Mutating a minibinder against an L,D-transpeptidase family protein

The target was an L,D-transpeptidase family protein from Alphaproteobacteria.

Target sequence: MSMIYTDQQLINRVETHAEGFSGWKKGIYLIAVRSSADIPDAFDDKAYVFECKKTGEQPSFFMVATCTTHPGVDVLKHYATNKDYNKAGAPLLKSDTIVYESHTHGKHQGKYNAYRQTKPFPYHRDTDKDNKAEEQGPVTVGNISAHVHRASAFKISSKNHNWSAGCIVMNDPNKFNAFMTFMAKRPLSLCILKQF

Starting binder sequence: NEEEEEYEEVLEVMEERKENFNEILKELRENGSSIEEFEEVFEVQLEMLEDMLEEAKEEGAGEEEIRPVMEFYEEVLKEYEEAKEQQ

Predicted complex (target, then binder):
């Protein structure tokens, strides 16, 4: 399967597969495509940013960035060994799901501007606490602080490590800067799709 | 040496960031974006650069690493002031 999609492929996939889709509304969308590759510490996902300029119109493409939608290996290991962190395992947002305006502008860890989860989103927990974050088991709907943020401020990161605890993380600081600049503090709708 | 490599990396990051910023500004002009959206884009870029400078300071970055970030910050400020004068 390819991780390169046309605009129409992405638009059509959201319309037909994203649970919660109820039409294109004016606003900005991050459409993350989650790779089917089983490499938990890679940045192997894609974040496609689209703008819908008017409710009822199809959105137009703005940019694409490499990202992860999975917890990093160091986070997975931390959940496996540190009972105080969270007994249920690392969180994973559910794919084939959209939540309108799920994220708003704010501070990541009190340090830099990013997009914070401010609405509930369906998610799984890694209940077997292995080295892989899998979409298994019951779906819960809640706010798990699965923000949209960056890795390094200065260089492209090749490994997730502990950059994500379930967040959407762009590994290229300039892609993140372009995303944040384009967003201009407007609300963000998050869609996660399985690779197709 | 490590200091020279860090300087070169920061230079490359900042040059690409300038290009990306200019493309965003071009798109805003072509789309007829509102004055408020245009001003917000400048303000967000300035805030992002301030965050980058703060992180660099906390990590103990040298003056060579900070200088390209400060230069772009000053350039964005100048462009912002020029954009406001065209109103």
């Amino acid at each position: 399967m390819s991780m390169i999609y046309t605009d129409q492929q992405l638009i059509n996939r959201v319309e037909t597969h994203a649970e919660g889709f109820s039409g294109w509304k004016k606003g900005i969308y991050l459409i993350a495509v989650r790779s089917s590759a089983d490499i938990p510490d890679a940045f192997d996902d894609k974040a496609y940013v689209f703008e819908c300029k008017k409710t009822g119109e199809q959105p137009s493409f703005f940019m694409v960035a490499t990202c992860t939608t999975h917890p990093g290996v160091d986070v997975l290991k931390h959940y496996a060994t540190n009972k105080d962190y969270n007994k249920a395992g690392a969180p994973l947002l559910k794919s084939d799901t959209i939540v309108y305006e799920s994220h708003t502008h704010g501070k990541h860890q009190g340090k830099y501007n990013a997009y914070r989860q401010t609405k509930p989103f369906p998610y799984h927990r890694d209940t077997d606490k292995d080295n892989k974050a899998e979409e298994q088991g019951p779906v819960t709907v809640g706010n798990i602080s699965a923000h949209v943020h960056r890795a390094s401020a200065f260089k492209i990161s090749s490994k997730n490590h502990n950059w994500s605890a379930g967040c959407i993380v762009m590994n290229d600081p300039n892609k993140f800067n372009a995303f944040m600049t384009f967003m201009a503090k407007r609300p963000l709708s998050l869609c996660i799709l399985k690779q197709f | 040496n490590e200091e020279e490599e860090e300087y070169e990396e920061v230079l490359e990051v900042m040059e690409e960031r300038k290009e990306n910023f200019n493309e965003i500004l071009k798109e805003l002009r072509e789309n007829g974006s509102s004055i408020e959206e245009f001003e917000e884009v400048f303000e967000v870029q300035l805030e992002m650069l301030e965050d980058m400078l703060e992180e660099a300071k906390e990590e103990g970055a040298g003056e060579e690493e900070i200088r390209p970030v400060m230069e772009f910050y000053e350039e964005v400020l100048k462009e912002y002031e020029e954009a406001k004068e065209q109103q």

Every structure and binding effect described here was predicted by computation, not measured.

Step 1. E16Y and E55L were made together. Binder Glu16, in helix 1, had rested on target Asn174 near the like-charged Asp172, while Glu55, in helix 2, had formed a salt bridge with target Arg150. The pair's effect on binding: probable large impairment. The variant could not be placed reliably on the target, so its contacts were unknown. Losing the salt bridge may have mattered, but neither mutation was tested alone. The starting design remained the parent sequence.

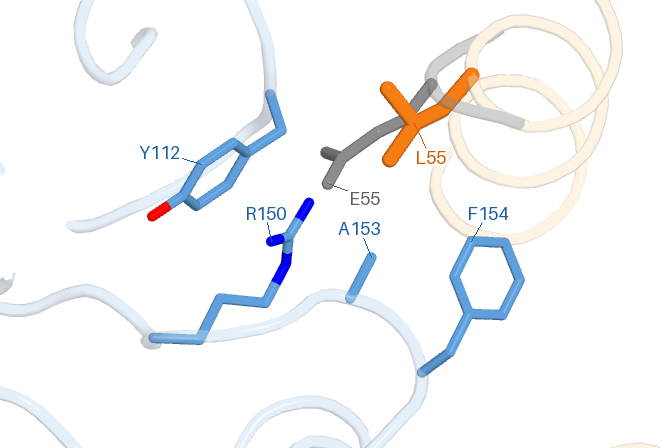
E55L beside target Tyr112, Arg150, Ala153 and Phe154, with the old side chain gray, the new one orange and target residues blue. Only one of the repeated predictions is pictured each time, with dashes for its possible hydrogen bonds; only those that persist from model to model count as bonds in the text.

Step 2. L28H replaced a helix 1 leucine that had made no consistent contact with the target. The mutation was a predicted gain for binding. His28 hydrogen-bonded to the backbone of target Phe182. Nearby, binder Gln45 traded its hydrogen bond to target Thr181 for packing, and binder Phe21 left that threonine. The polar ring probably suited a backbone site where leucine could offer no hydrogen bond. L28H was carried forward.

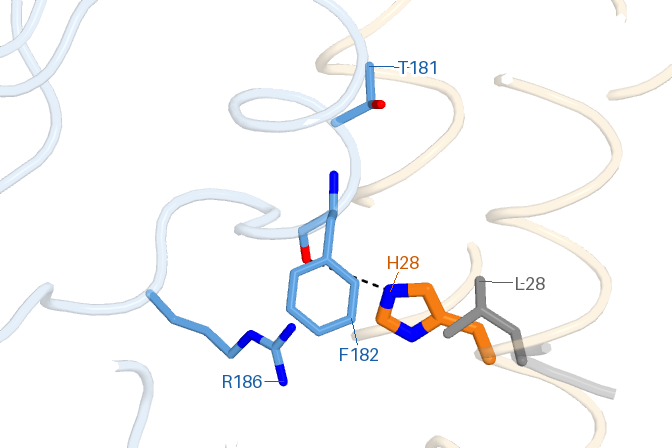
L28H with target Thr181, Phe182 and Arg186.

Step 3. N20E and N31T changed helix 1, where Asn20 had only grazed target Asn174 and Ala178, and Asn31 had hydrogen-bonded to target Lys53. Bearing both substitutions, the binder was predicted to bind far less strongly. No dependable model of the complex emerged to explain why. An extra negative charge a turn from binder Glu16 was one possible cause, and loss of the Lys53 bond another. Both were discarded.

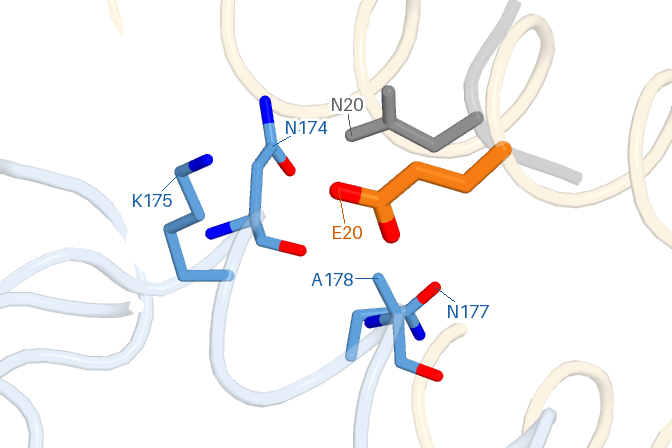
N20E, with the variant overlaid on the earlier design's pose, near target Asn174, Lys175, Asn177 and Ala178.

Step 4. R17F replaced the helix 1 arginine that had hydrogen-bonded to target Asn174 and lain against Asn177. R17F on the target: probable severe impairment. Phe17 found no lasting contact, the binder shifted, and the backbone hydrogen bond between its Val13 and target Asn174 disappeared. A rigid, nonpolar ring seemed a poor substitute for a flexible hydrogen-bond donor beside these asparagines. Arg17 stayed.

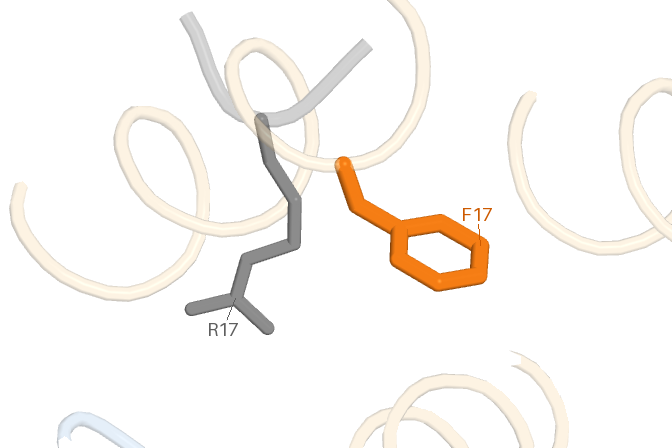
R17F, with the old binder overlaid on the new pose and no target residue near enough to draw.

Step 5. E59Q removed the charge from a helix 2 glutamate that had just brushed target Phe154. The mutation was computed to be binding-neutral. Gln59 settled more fully against Phe154, but that contact apparently added little, suggesting that either an acid or an amide could sit here. The parent sequence was unchanged.

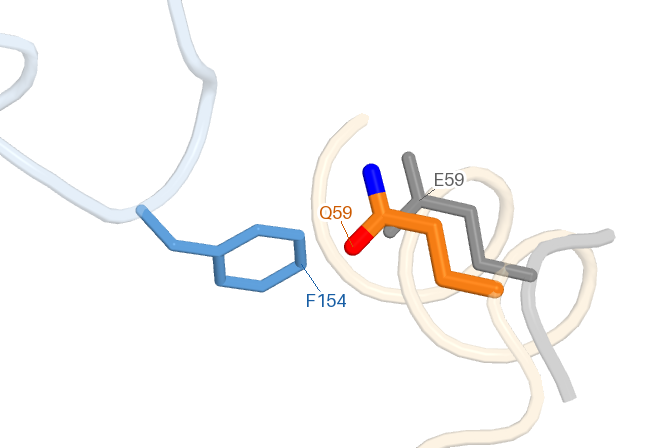
E59Q next to target Phe154.

Step 6. E47Y replaced the helix 2 glutamate that had formed a salt bridge with target Lys185. With this substitution, the binder was expected to bind much less strongly. Tyr47 lay against Lys185 without pairing with its charge, binder Asp51 lost its salt bridge to target Lys107, and contacts around target Thr181 rearranged. The bulky ring may have disturbed the surrounding polar network in addition to removing a charge. It was not kept.

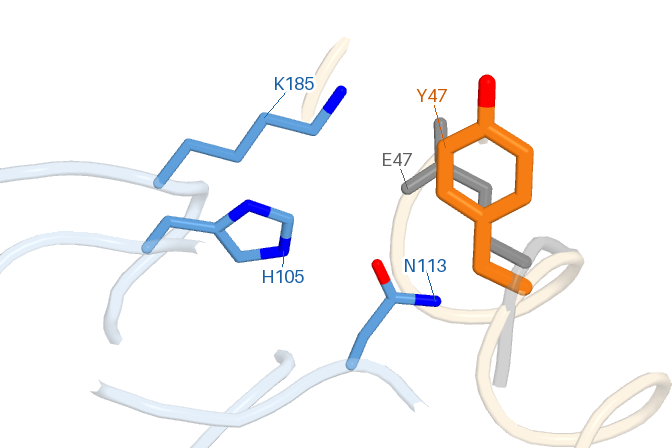
E47Y among target His105, Asn113 and Lys185.

Step 7. E40A was combined with A61F. In helix 2, Glu40 had touched target Ala184 and Lys185, forming a salt bridge with the lysine; Ala61, in a binder loop, had had no regular partner. The pair on the target: probable improvement. Ala40 kept only the Ala184 contact, while the new Phe61 met target Phe154, and binder Glu55 gained a hydrogen bond to the backbone of target Ala153. Aromatic packing plausibly outweighed the lost salt bridge, although the contributions were not separated. Both entered the parent sequence.

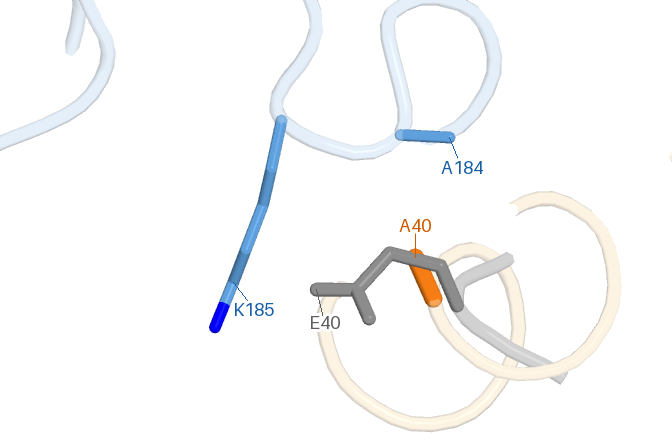
E40A beside target Ala184 and Lys185.

Step 8. N20T and E47D altered binder Asn20, loosely in touch with target Asn174 and Ala178, and binder Glu47, the charge partner of target Lys185. Together they were binding-neutral in the prediction. Thr20 packed against Ala178, while the shorter Asp47 scarcely reached target Asn113 and Lys185. Either the threonine compensated, or the salt bridge was dispensable and tyrosine's bulk had been the main problem in step 6. Neither was adopted.

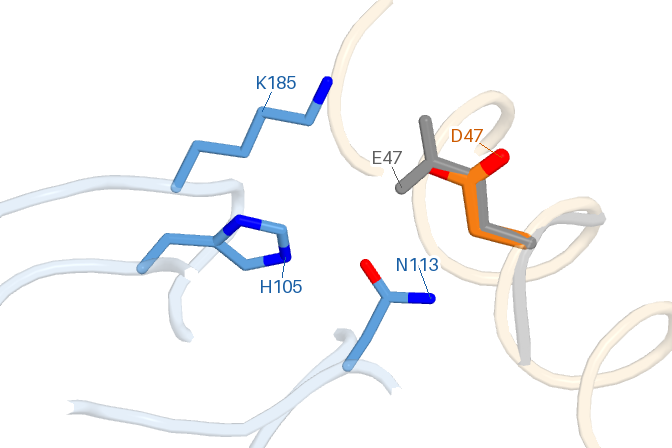
E47D with target His105, Asn113 and Lys185.

Step 9. M48N replaced a helix 2 methionine nestled against target Phe176, Asn177 and Met180. Bearing M48N, the binder was modelled to bind with about unchanged strength. Asn48 and binder Glu47 hydrogen-bonded to target Asn113 in place of binder Asp51, and binder Glu43 took over the salt bridge to target Lys185 from Glu47. These rearranged polar contacts may have offset the lost packing. Met48 was retained.

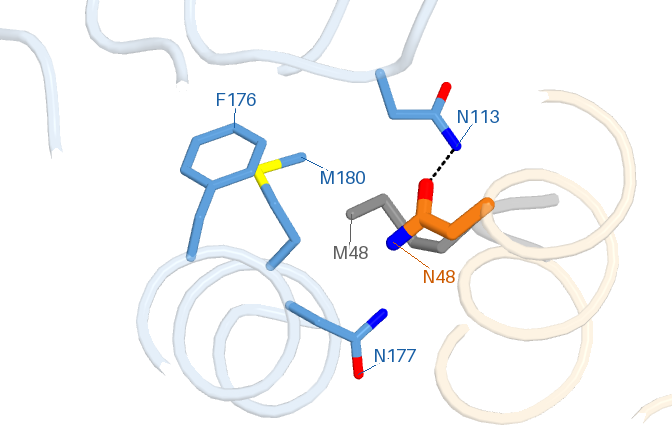
M48N among target Asn113, Phe176, Asn177 and Met180.

Step 10. V13L and E37I came together. Val13, in helix 1, had made a backbone hydrogen bond to target Asn174, and Glu37, in helix 2, had leaned on target Arg186. Their effect on binding: probable improvement. Leu13 kept the backbone bond and added packing against target Phe154 and Asn174, whereas Ile37 only skimmed target Ala184 and Arg186. Binder Gln45 regained its hydrogen bond to target Thr181. Fuller coverage of Phe154 was one possible reason, but neither mutation could be credited alone. Both were carried forward.

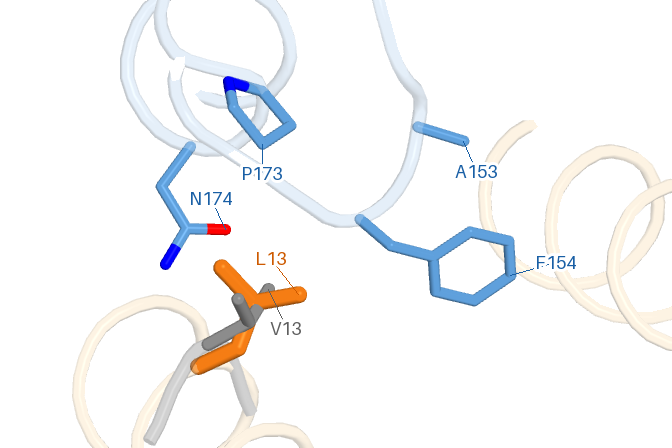
V13L near target Ala153, Phe154, Pro173 and Asn174.

Step 11. N31E put an acid in place of the helix 1 asparagine that had hydrogen-bonded to target Lys53. The mutation was predicted to be binding-neutral. Glu31 formed a salt bridge with Lys53 but also approached the negative target Glu51, and binder His28 lost its hold on target Phe182. The new attraction was probably cancelled by these costs. The parent sequence kept Asn31.

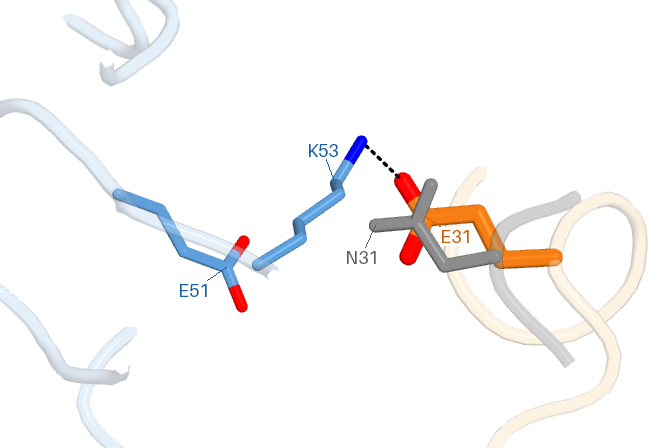
N31E with target Glu51 and Lys53.

Step 12. R17H was paired with M52R. Binder Arg17 had engaged target Asn174 and Asn177, and Met52, in helix 2, had lain against target Phe154. Carrying both substitutions, the binder was expected to bind less strongly. His17 still touched Asn177 but made no bond to Asn174, and binder Gln45 lost its bond to Asn177. Arg52 stayed on Phe154 and hydrogen-bonded to target Asn174 and the Ala153 backbone. Step 4 made the loss of Arg17 a reasonable suspect, though partly burying a charge at position 52 could also have hurt. Both were dropped.

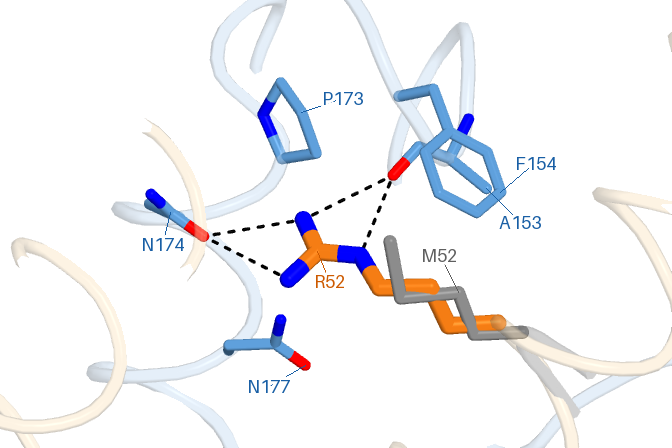
M52R among target Ala153, Phe154, Pro173, Asn174 and Asn177.

Step 13. H28V replaced the helix 1 histidine that had packed against target Phe182 and hydrogen-bonded to its backbone. H28V on the target: probable large impairment. Val28 made no persistent contact, like the original leucine, suggesting that aliphatic side chains fitted this site poorly. Contacts explained the size of the loss only partly, since His28 had disengaged in step 11 without a net cost; valine's weak preference for helices may have contributed. His28 stayed.

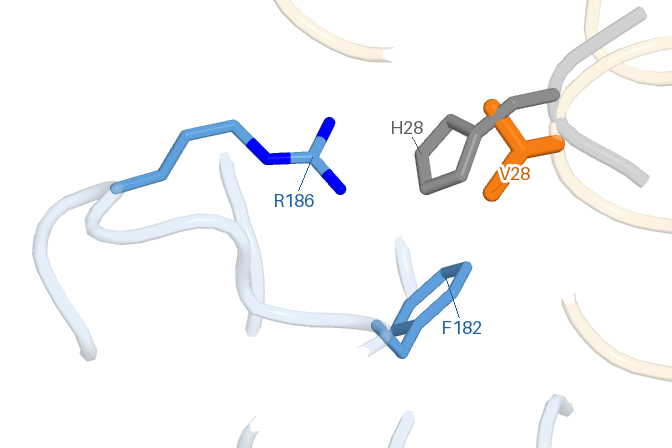
H28V beside target Phe182 and Arg186.

Step 14. L13D and E16Q changed neighboring turns of helix 1. Leu13 had touched target Phe154 and Asn174, with a backbone bond to the latter, and Glu16 had sat on Asn174 close to target Asp172. The pair was computed to be binding-neutral. Asp13 left Phe154 but kept the backbone bond and added another to Asn174, while Gln16 preserved the packing without the charge repulsion. Binder Asn20 gained a hydrogen bond to Asn174, and binder Arg17 and His28 lost their bonds to the target. Gains and losses apparently balanced, and neither mutation was kept.

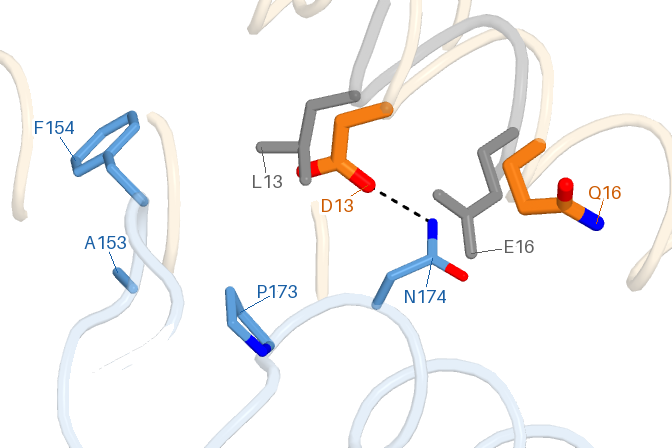
L13D and E16Q with target Ala153, Phe154, Pro173 and Asn174.

Step 15. A40R placed a long, positive side chain in helix 2, where alanine had contacted target Ala184. Bearing A40R, the binder was predicted to bind with essentially unchanged strength. Arg40 made the same contact, and binder Gln45 lost its hydrogen bond to target Thr181. The position seemed tolerant of size, perhaps because the charged tip could remain in solvent. Ala40 was retained.

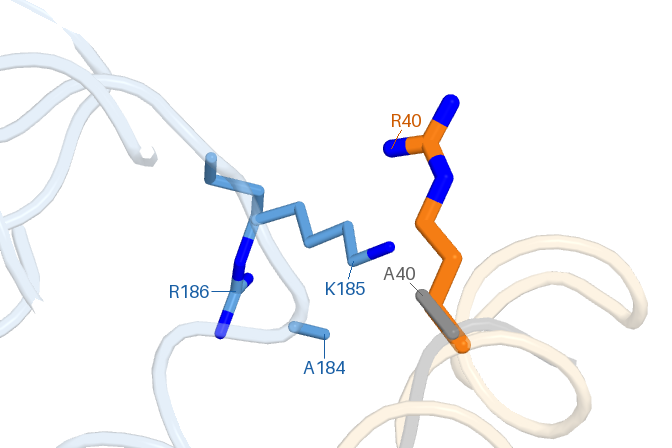
A40R near target Ala184, Lys185 and Arg186.

Step 16. L13I and E27R were both in helix 1, where Leu13 had rested on target Phe154 and Asn174, and Glu27 had sat near the like-charged target Glu51. The pair on the target: probable wash. Arg27 formed a salt bridge with Glu51, hydrogen-bonded to target Ser60 and the backbone of target Phe61, and touched target Phe182. Ile13 kept only the backbone bond to Asn174. Lost packing at position 13 may have masked a benefit at 27, or the new polar contacts may have been worth little. The parent sequence stood.

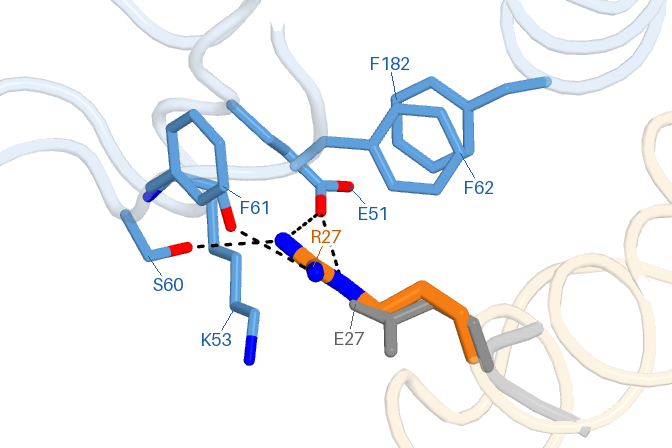
E27R among target Glu51, Lys53, Ser60, Phe61, Phe62 and Phe182.

Step 17. I24F and A56V enlarged two nonpolar residues. Ile24, in helix 1, had fitted among target Phe62, Ala178, Thr181 and Phe182, and Ala56, in helix 2, had touched target Phe154. The pair was a predicted loss for binding. Phe24 no longer contacted Ala178, binder His28 came away from Phe182, and Val56 remained on Phe154. The ring may have been too large for the isoleucine's niche, though an effect of the valine could not be excluded. Both were discarded.

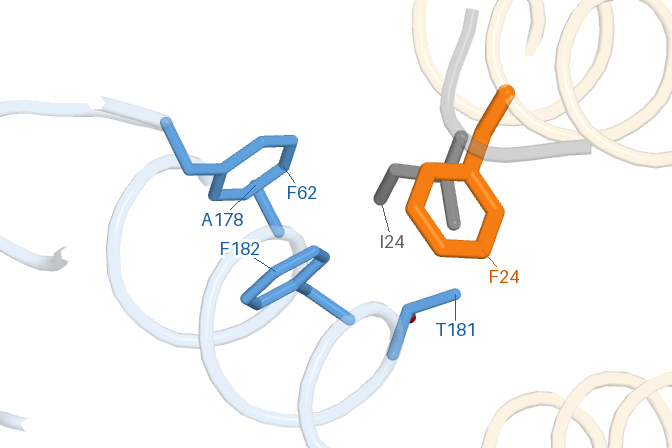
I24F with target Phe62, Ala178, Thr181 and Phe182.

The best design overall was the parent sequence established in step 10, carrying V13L, L28H, E37I, E40A and A61F. It was predicted to bind far better than the starting design, and its interface was modelled with confidence.

Final binder sequence: NEEEEEYEEVLELMEERKENFNEILKEHRENGSSIEIFEAVFEVQLEMLEDMLEEAKEEGFGEEEIRPVMEFYEEVLKEYEEAKEQQ

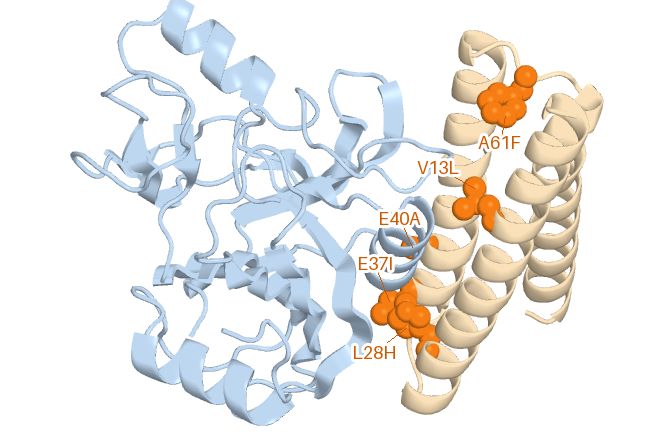
The whole final complex, with the target pale blue, the binder pale orange and side chains that differ from the start as orange spheres.

The predictions favored a binder that laid two helices along the target helix spanning Pro173 to Phe182. In binder helix 1, they favored arginine at 17 against target Asn174 and Asn177, a medium-sized aliphatic residue at 24 between target Phe62 and Phe182, and histidine at 28 by the Phe182 backbone. In helix 2, Val44 and Met48 covered target Met180, and Gln45 bonded to target Asn177 and Thr181. Acids at binder positions 47, 51 and 55 met target Lys185, Lys107 and Arg150, respectively. The favored design also surrounded target Phe154 with nonpolar side chains at 13, 52, 56 and 61, although Leu13 and Phe61 each arrived with a second mutation.

The clearest things to avoid, by these predictions, were phenylalanine at binder position 17, valine at 28 and tyrosine at 47. The pairs E16Y with E55L, N20E with N31T, R17H with M52R, and I24F with A56V were also disfavored. Binder positions 31, 40, 48 and 59 each tolerated a polar replacement, but extra hydrogen bonds or salt bridges did not reliably improve predicted binding when existing contacts were given up in exchange.